Side-chain swaps in a nanobody against a DUF4174 domain-containing protein

The target was a DUF4174 domain-containing protein from Alphaproteobacteria.

Target sequence: MRAMGLAVAAMMLAALPAQAGMERFTWANRPLVVLAPDADHPALGEQRAIAEAHAAGFRERDMVVVTLAGDGPVRVDGEPARDVDPAALRARFGVAHDAFRALLVGKDGTVKLSRGESIAADTLFRTIDAMPMRQREMREQGDG

Starting nanobody, numbered sequentially rather than by an antibody scheme: EVQLVESGGGLVQAGGSLRLSCVASGITISGDPMAWYRQPPGNERDWVATIVDGKGVPADSVKGRFTVSRDNAKNTLYLQMNSLEPEDTATYYCWDRRAKIWGQGTLVTVSS

Co-folded model of the target and the binder:
């Protein structure tokens, strides 16, 4: 009785906390979540430069860039997103306030990549393009 | 031998400008993520600016004053520093992320 109840509760809780203010992206976008201890962290600058250089490829894959430096605000593609709580965002991904982390989140809300440094565009794109949902999207786009 | 060599440092008055160069030898730097760092006297090394995939991003503390760029034909990374302040006094280092190498540094002194 104890083991069964705990397993069910844990599974239900894990599904619910995955939103953490990110529910608007589920089934719509693939967020690249970038958490940094401050705005001048070099890996944050690197990741922003990558996103800017590959903007068309990001758009094609329904990516958005979600950044949090220090105490915020959280930004989505550079614009403040006041509906996303900084502390909740860090808690969702288990990232300390003094740590850098870049995370690729799938349309299903689960983490697909997690790195302590910026993620290259090639790595992001190859990871996304290997997903079954993305492969269907590419076929539907080509089939017109 | 693979190395990065910074140059262009020196003494400059507050409000002045300098352009730093980082010349690579033994490797081709085109396409490499690269950065400038600086170490003020008695302090830790601080990030200044990064160039990745043709896009330069400065640290907030130098935004609007410093610009990073690269000339692939000359295998050289640049840092254009304008409106220099005494707080910009530091040894400036070039860093190539792919090769994981630092230059030797060039000293910039900004007098008030």
């Amino acid at each position: 009785m104890r083991a069964m109840g705990l397993a069910v509760a844990a599974m239900m809780l894990a599904a619910l906390p995955a939103q953490a203010g990110m529910e608007r992206f589920t089934w719509a976008n693939r967020p690249l979540v970038v958490l940094a201890p401050d705005a001048d962290h070099p890996a944050l600058g690197e990741q922003r430069a990558i996103a800017e250089a590959h903007a068309a490829g990001f758009r094609e894959r329904d990516m958005v860039v979600v950044t949090l430096a220090g105490d915020g605000p959280v930004r989505v593609d550079g614009e403040p997103a006041r509906d996303v709580d900084p502390a909740a965002l860090r808690a969702r991904f288990g990232v300390a306030h003094d740590a850098f982390r870049a995370l690729l989140v799938g349309k299903d809300g689960t983490v697909k990549l997690s790195r302590g440094e910026s993620i290259a565009a090639d790595t992001l794109f190859r990871t996304i393009d290997a997903m079954p949902m993305r492969q269907r999207e590419m076929r539907e786009q080509g089939d017109g | 031998e693979v190395q990065l060599v910074e140059s262009g440092g020196g003494l400059v008055q507050a409000g002045g400008s300098l352009r730093l160069s980082c010349v690579a030898s033994g490797i081709t730097i085109s396409g490499d993520p690269m950065a400038w760092y600086r170490q003020p006297p008695g302090n830790e090394r601080d990030w200044v600016a990064t160039i990745v995939d043709g896009k330069g991003v400065p640290a907030d503390s130098v935004k609007g004053r410093f610009t990073v760029s690269r000339d692939n034909a000359k295998n050289t990374l640049y840092l254009q520093m304008n409106s220099l302040e005494p707080e910009d006094t530091a040894t400036y280092y070039c860093w190539d992320r792919r090769a994981k190498i630092w230059g030797q540094g060039t000293l910039v002194t900004v007098s008030s």

All structures and all effects of sequence changes were inferred by computation, not measured.

Round 1. The binder received two CDR2 swaps, threonine 50 to glutamate and lysine 55 to phenylalanine. Thr50 had rested against the target's Glu46, and Lys55 against Ala49, Glu52 and Ala53. The pair seemed to leave predicted affinity lower, and the starting design remained the running best. The variant could not be placed reliably on the target. Glu50 may have been repelled by Glu46, but neither swap was tested alone.

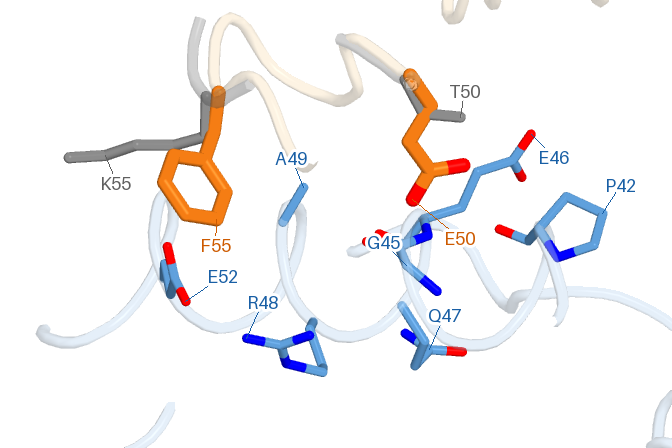
Threonine 50 to glutamate and lysine 55 to phenylalanine, overlaid on the earlier pose, with old side chains gray, new ones orange and target residues, including Glu46, Ala49 and Glu52, blue. Here and below, any dashes link polar atoms that lie close in one sampled model; the text goes by what most predictions agree on, which may be fewer bonds.

Round 2. The swap was valine 57 to phenylalanine, in CDR2, where the valine lay against Gly45, Arg48 and Ala49 on a target helix. Were it adopted, the target was expected to be held more weakly, so Val57 stayed. No trustworthy binding mode emerged. Glycine and alanine let a partner come close to a helix, and an aromatic ring probably needed too much room.

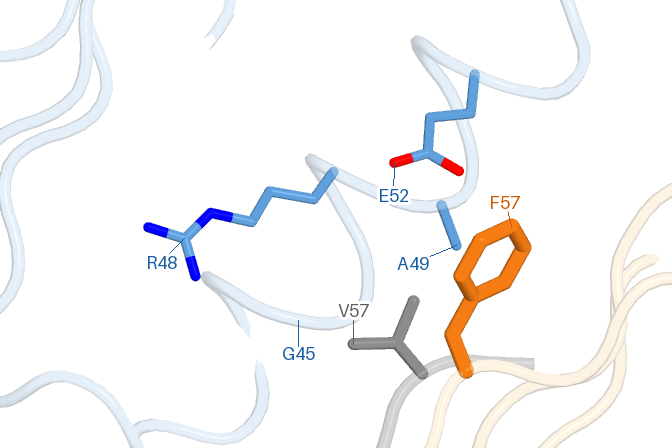
Valine 57 to phenylalanine, with target Gly45, Arg48, Ala49 and Glu52.

Round 3. In CDR3, the swap was arginine 97 to lysine. The arginine had formed salt bridges with the target's Glu46 and Glu117. The variant was predicted to be affinity-enhancing and became the running best. Lys97 gave up Glu117 but kept the bridge to Glu46 and also nestled against that residue. Its slimmer side chain may have fitted better while still supplying a positive charge.

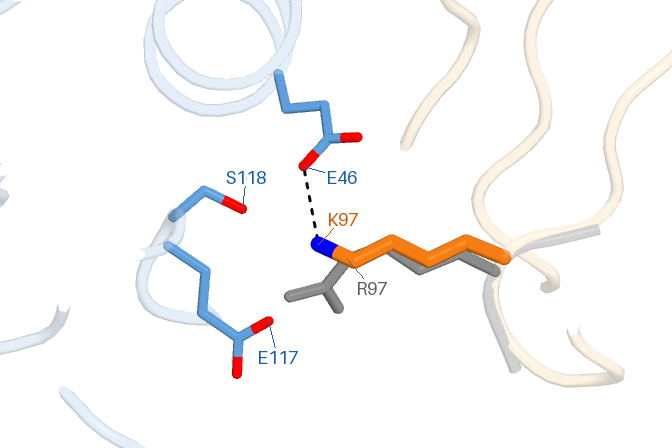
Arginine 97 to lysine, with target Glu46, Glu117 and Ser118.

Round 4. The binder's contact with target Glu46 at position 50 was altered by swapping threonine 50 to histidine. Following this change, the complex showed greatly impaired binding in the prediction, and Thr50 was retained. The variant had no dependable placement, so its contacts could not be read. The ring may have been too bulky for a site that accommodated threonine.

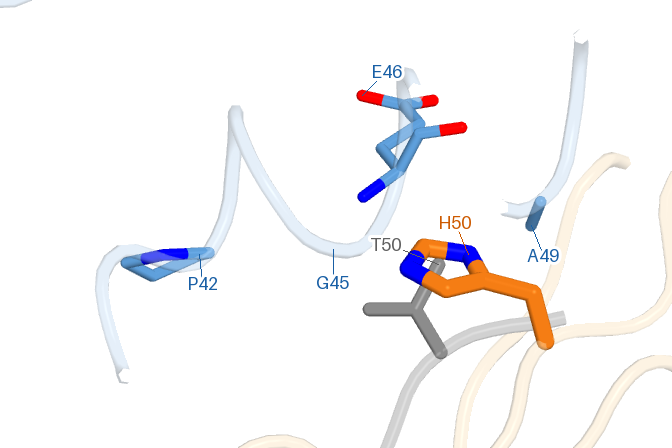
Threonine 50 to histidine, with target Pro42, Gly45, Glu46 and Ala49.

Round 5. The swap was valine 57 to leucine, at a binder position that now touched the target's Arg48 and Ala49. Carrying leucine, the binder formed a modelled interaction far weaker than that of the running best, and the swap was dropped. Its position on the target was uncertain. Leucine is hydrophobic like valine but longer, so, together with phenylalanine, it suggested a tight limit on size or shape.

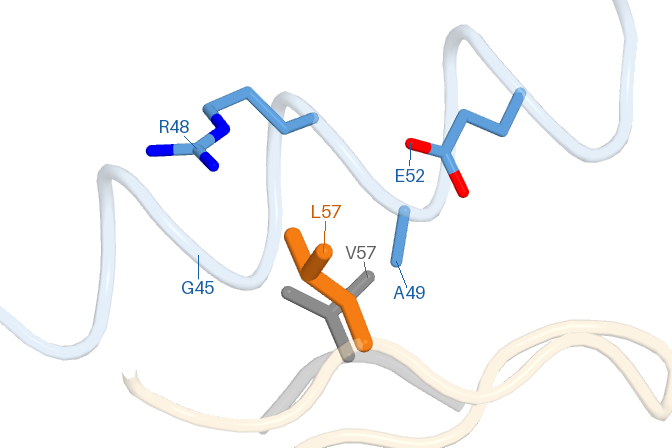
Valine 57 to leucine, with target Gly45, Arg48, Ala49 and Glu52.

Round 6. Swapping threonine 50 to serine removed a methyl group from the binder residue lying against target Glu46. In predicted binding, the variant underperformed the running best and was set aside. Ser50 only grazed Glu46, although the binder's Val57 regained contact with Gly45. Threonine's methyl probably filled space that serine left empty, so shrinking this residue helped no more than enlarging it.

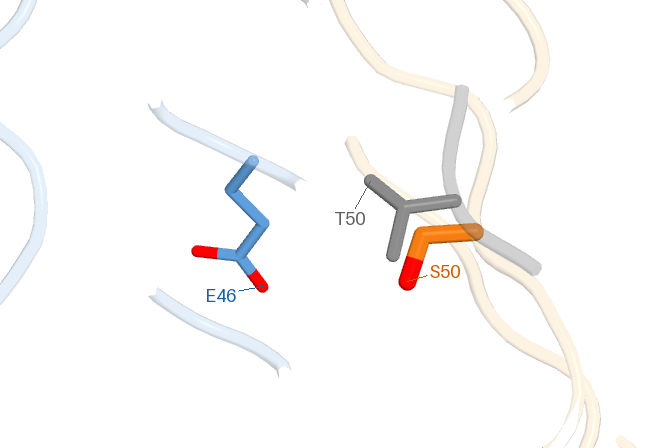
Threonine 50 to serine, with target Glu46.

Round 7. The swap was lysine 55 to valine, where the binder's lysine had lain along target Ala49, Glu52 and Ala53. This appeared to leave computed affinity higher, and the design with Val55 and Lys97 became the running best. Valine touched the same residues, so the contacts alone did not explain the gain. Lysine had made no salt bridge to Glu52, and a compact hydrophobic group may have suited the alanines better than a long, flexible, charged one.

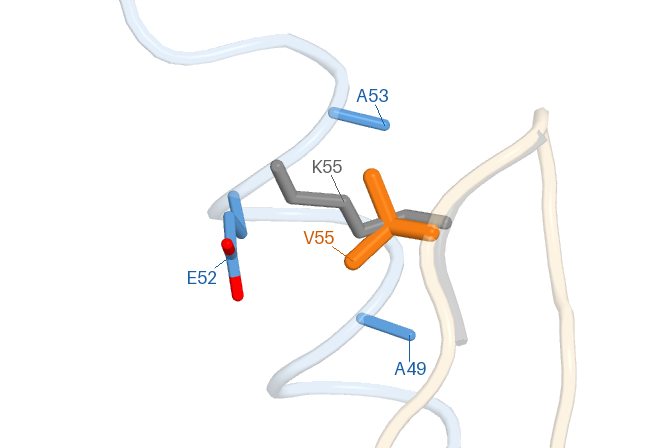
Lysine 55 to valine, with target Ala49, Glu52 and Ala53.

Round 8. In CDR2, the swap was valine 52 to leucine. The valine had sat against the target's Glu46, Ala49 and Ile50. If the swap were adopted, the modelled hold on the target would be weaker, so Val52 stayed. Leu52 kept Glu46 and Ile50 but lost Ala49, and the binder's Thr50 came away from Glu46. In the binder's framework, Trp47 reached target His41, while Asp60 met Ala39 and formed a salt bridge with Arg48. The longer side chain seemed to shift the binder, and the added contacts did not compensate.

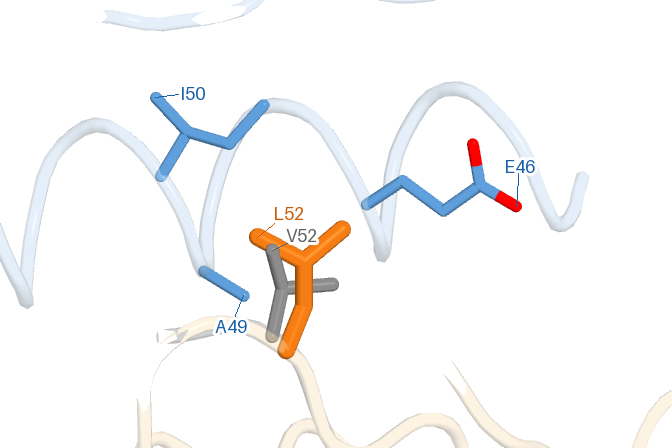
Valine 52 to leucine, with target Glu46, Ala49 and Ile50.

Round 9. The swap was aspartate 53 to glutamate, in CDR2, where the aspartate leaned on the target's His54 and hydrogen-bonded to it. The variant was rated affinity-preserving in the prediction, and the running best kept Asp53. Glu53 maintained both interactions, and the binder's Lys97 gained a hydrogen bond to target Ser118. Either acidic side chain could apparently serve the histidine.

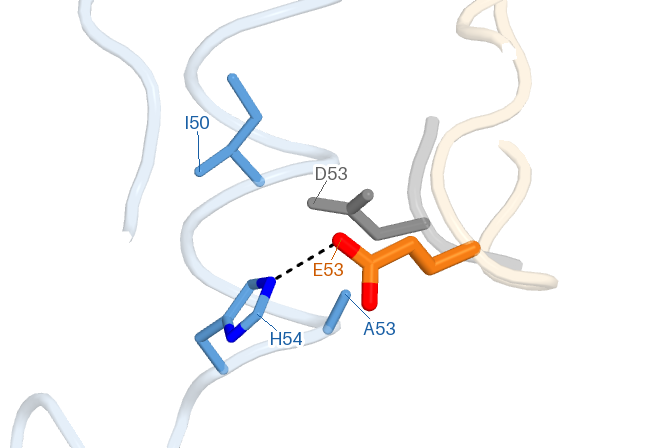
Aspartate 53 to glutamate, with target Ile50, Ala53 and His54.

Round 10. Two binder swaps came together, aspartate 53 to serine and valine 55 to isoleucine. Asp53 had bonded to target His54, and Val55 had covered Ala49, Glu52 and Ala53. After these changes, the complex showed severely impaired computed binding, and neither was kept. Ser53 lost His54 and merely brushed Ala53, while Ile55 held Glu52 and Ala53 but not Ala49. Serine was perhaps too short and isoleucine too large, but their effects could not be separated.

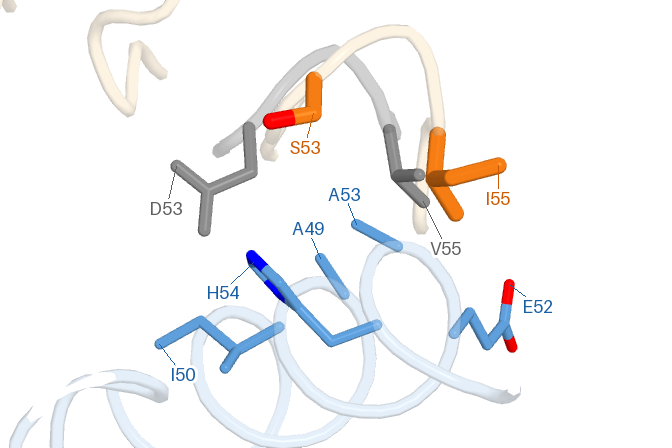
Aspartate 53 to serine and valine 55 to isoleucine, with target Ala49, Ile50, Glu52, Ala53 and His54.

Round 11. The swap was valine 55 to proline, at the binder's contact with target Ala49, Glu52 and Ala53. With proline, the binder's predicted interaction was much weaker than that of the running best, so Val55 remained. No reliable arrangement of the complex was found. Proline is close to valine in size, but it restricts the backbone and lacks an amide hydrogen, which may have distorted CDR2.

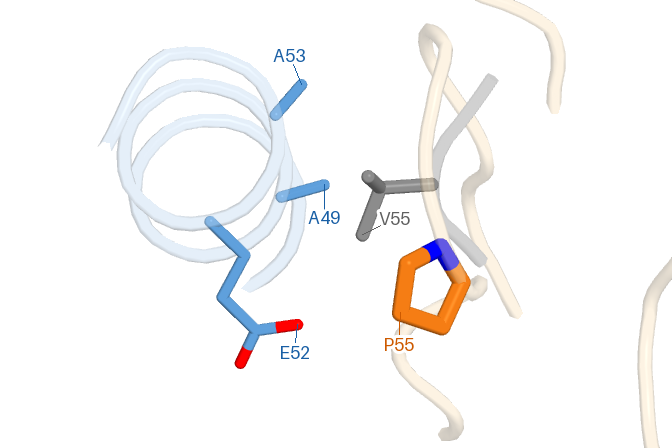
Valine 55 to proline, with target Ala49, Glu52 and Ala53.

Round 12. Swapping aspartate 53 to asparagine neutralized the binder residue that touched and hydrogen-bonded to target His54. The variant fell behind the running best in predicted affinity and was discarded. Asn53 kept the hydrogen bond but no longer fitted closely against His54, and the binder's Val55 lost Ala49. Since glutamate had been tolerated, the negative charge plausibly mattered beyond the hydrogen bond itself.

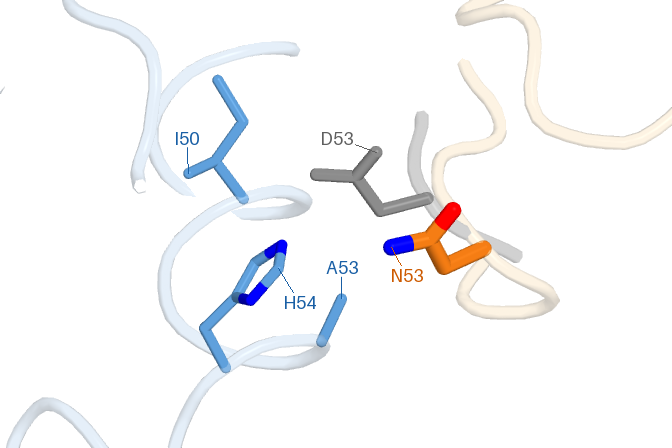
Aspartate 53 to asparagine, with target Ile50, Ala53 and His54.

Round 13. The swap of threonine 50 to histidine was repeated, now in a binder containing Val55, with Thr50 still against target Glu46. It appeared to leave predicted affinity lower, and Thr50 stayed. This time the contacts could be read: His50 touched Pro42, Gly45 and Glu46 and hydrogen-bonded to the backbone of Pro42. The binder's Trp47 also reached His41, Asp60 formed a salt bridge with Arg48, and Ser61 hydrogen-bonded to Asp40. These gains did not explain the decline, though the similar changes in round 8 suggested that extra bulk had again pushed the binder into a less favorable position.

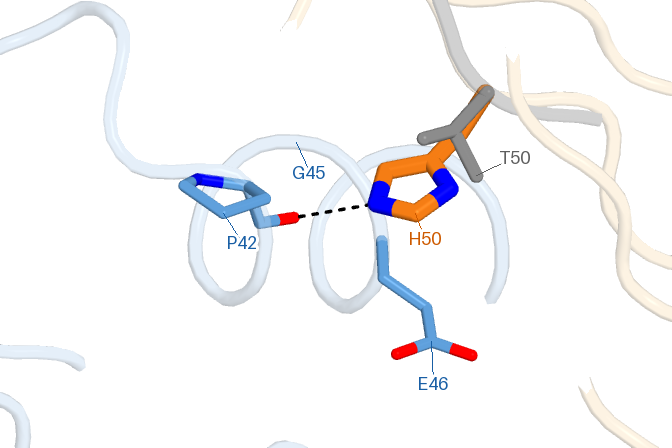
Threonine 50 to histidine, with target Pro42, Gly45 and Glu46.

Round 14. The binder's CDR1 received two swaps, threonine 28 to asparagine and proline 33 to isoleucine. Neither old residue had made lasting contact with the target. Were both adopted, the target was expected to be held more tightly, and the variant became the running best. Ile33 settled against Glu46 and Ile50, while Asn28 made no consistent contact. The binder's Asp53 lost its hydrogen bond to His54, and Val55 lost Ala49. New hydrophobic contact from Ile33 was a plausible reason for the gain, but neither swap was isolated.

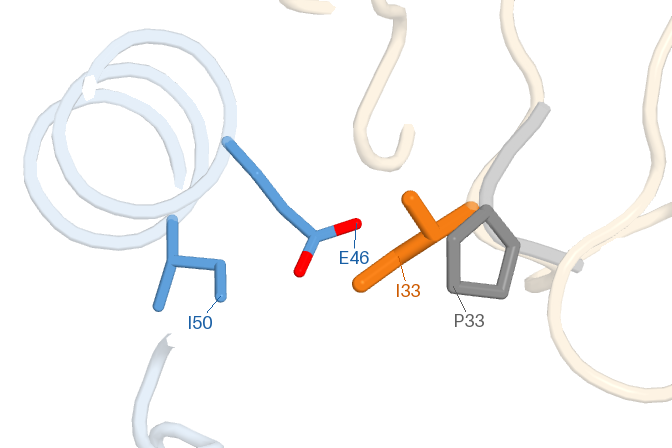
Proline 33 to isoleucine, with target Glu46 and Ile50.

Round 15. The binder swaps were isoleucine 33 to serine and aspartate 53 to asparagine. Ile33 had lain against target Glu46 and Ile50, while Asp53 now only skimmed Ala53 and His54. The variant was predicted to be strongly affinity-lowering and was not kept. Ser33 hydrogen-bonded to Glu46 but lost Ile50, and Asn53 hydrogen-bonded to His54. These bonds apparently could not replace the lost hydrophobic contact and charge. Asn53 had already been unfavorable in round 12, so Ser33 could not take all the blame.

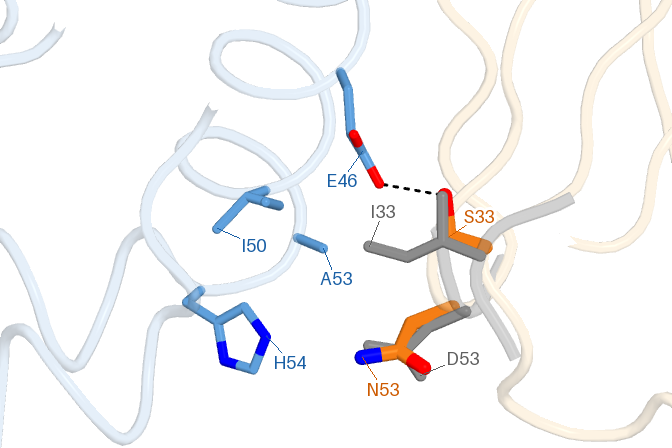
Isoleucine 33 to serine and aspartate 53 to asparagine, with target Glu46, Ile50, Ala53 and His54.

The best design overall came from round 14, and its predicted binding was far better than that of the start, with a confidently modelled interface. It carried threonine 28 to asparagine, proline 33 to isoleucine, lysine 55 to valine and arginine 97 to lysine.

Final sequence: EVQLVESGGGLVQAGGSLRLSCVASGINISGDIMAWYRQPPGNERDWVATIVDGVGVPADSVKGRFTVSRDNAKNTLYLQMNSLEPEDTATYYCWDKRAKIWGQGTLVTVSS

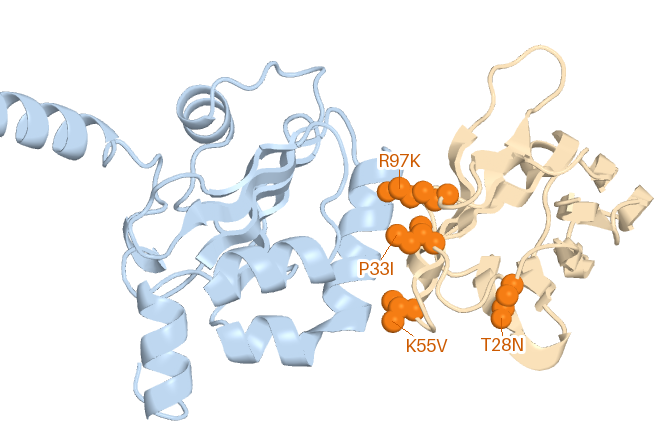
The whole final complex, with the target pale blue, the binder pale orange and side chains that differ from the start as orange spheres.

The predictions favored a binder that lay closely along the target's helical surface from Pro42 to His54. Target Glu46 was central, met by the binder's Thr50, Ile33 and positively charged Lys97, which also hydrogen-bonded to Ser118. Compact hydrophobic side chains covered the helix: Val52 against Ala49, Ile50 and Ala53, Val55 against Glu52 and Ala53, and Val57 against Gly45, Arg48 and Ala49. Ile33 added hydrophobic contact with target Ile50, though its benefit was seen only alongside Asn28. An acidic residue was preferred at binder position 53, even though its bond to His54 did not persist. The binder's Trp47, Ala59 and Asp60 met the target around Asp40 but were never varied.

The predictions argued against larger side chains at binder positions 50, 52 and 57, serine at 50, proline at 55 and asparagine at 53. Extra hydrogen bonds or salt bridges did not by themselves improve a design, and the favored chemistry was small, branched side chains against the helix, with a lysine facing Glu46.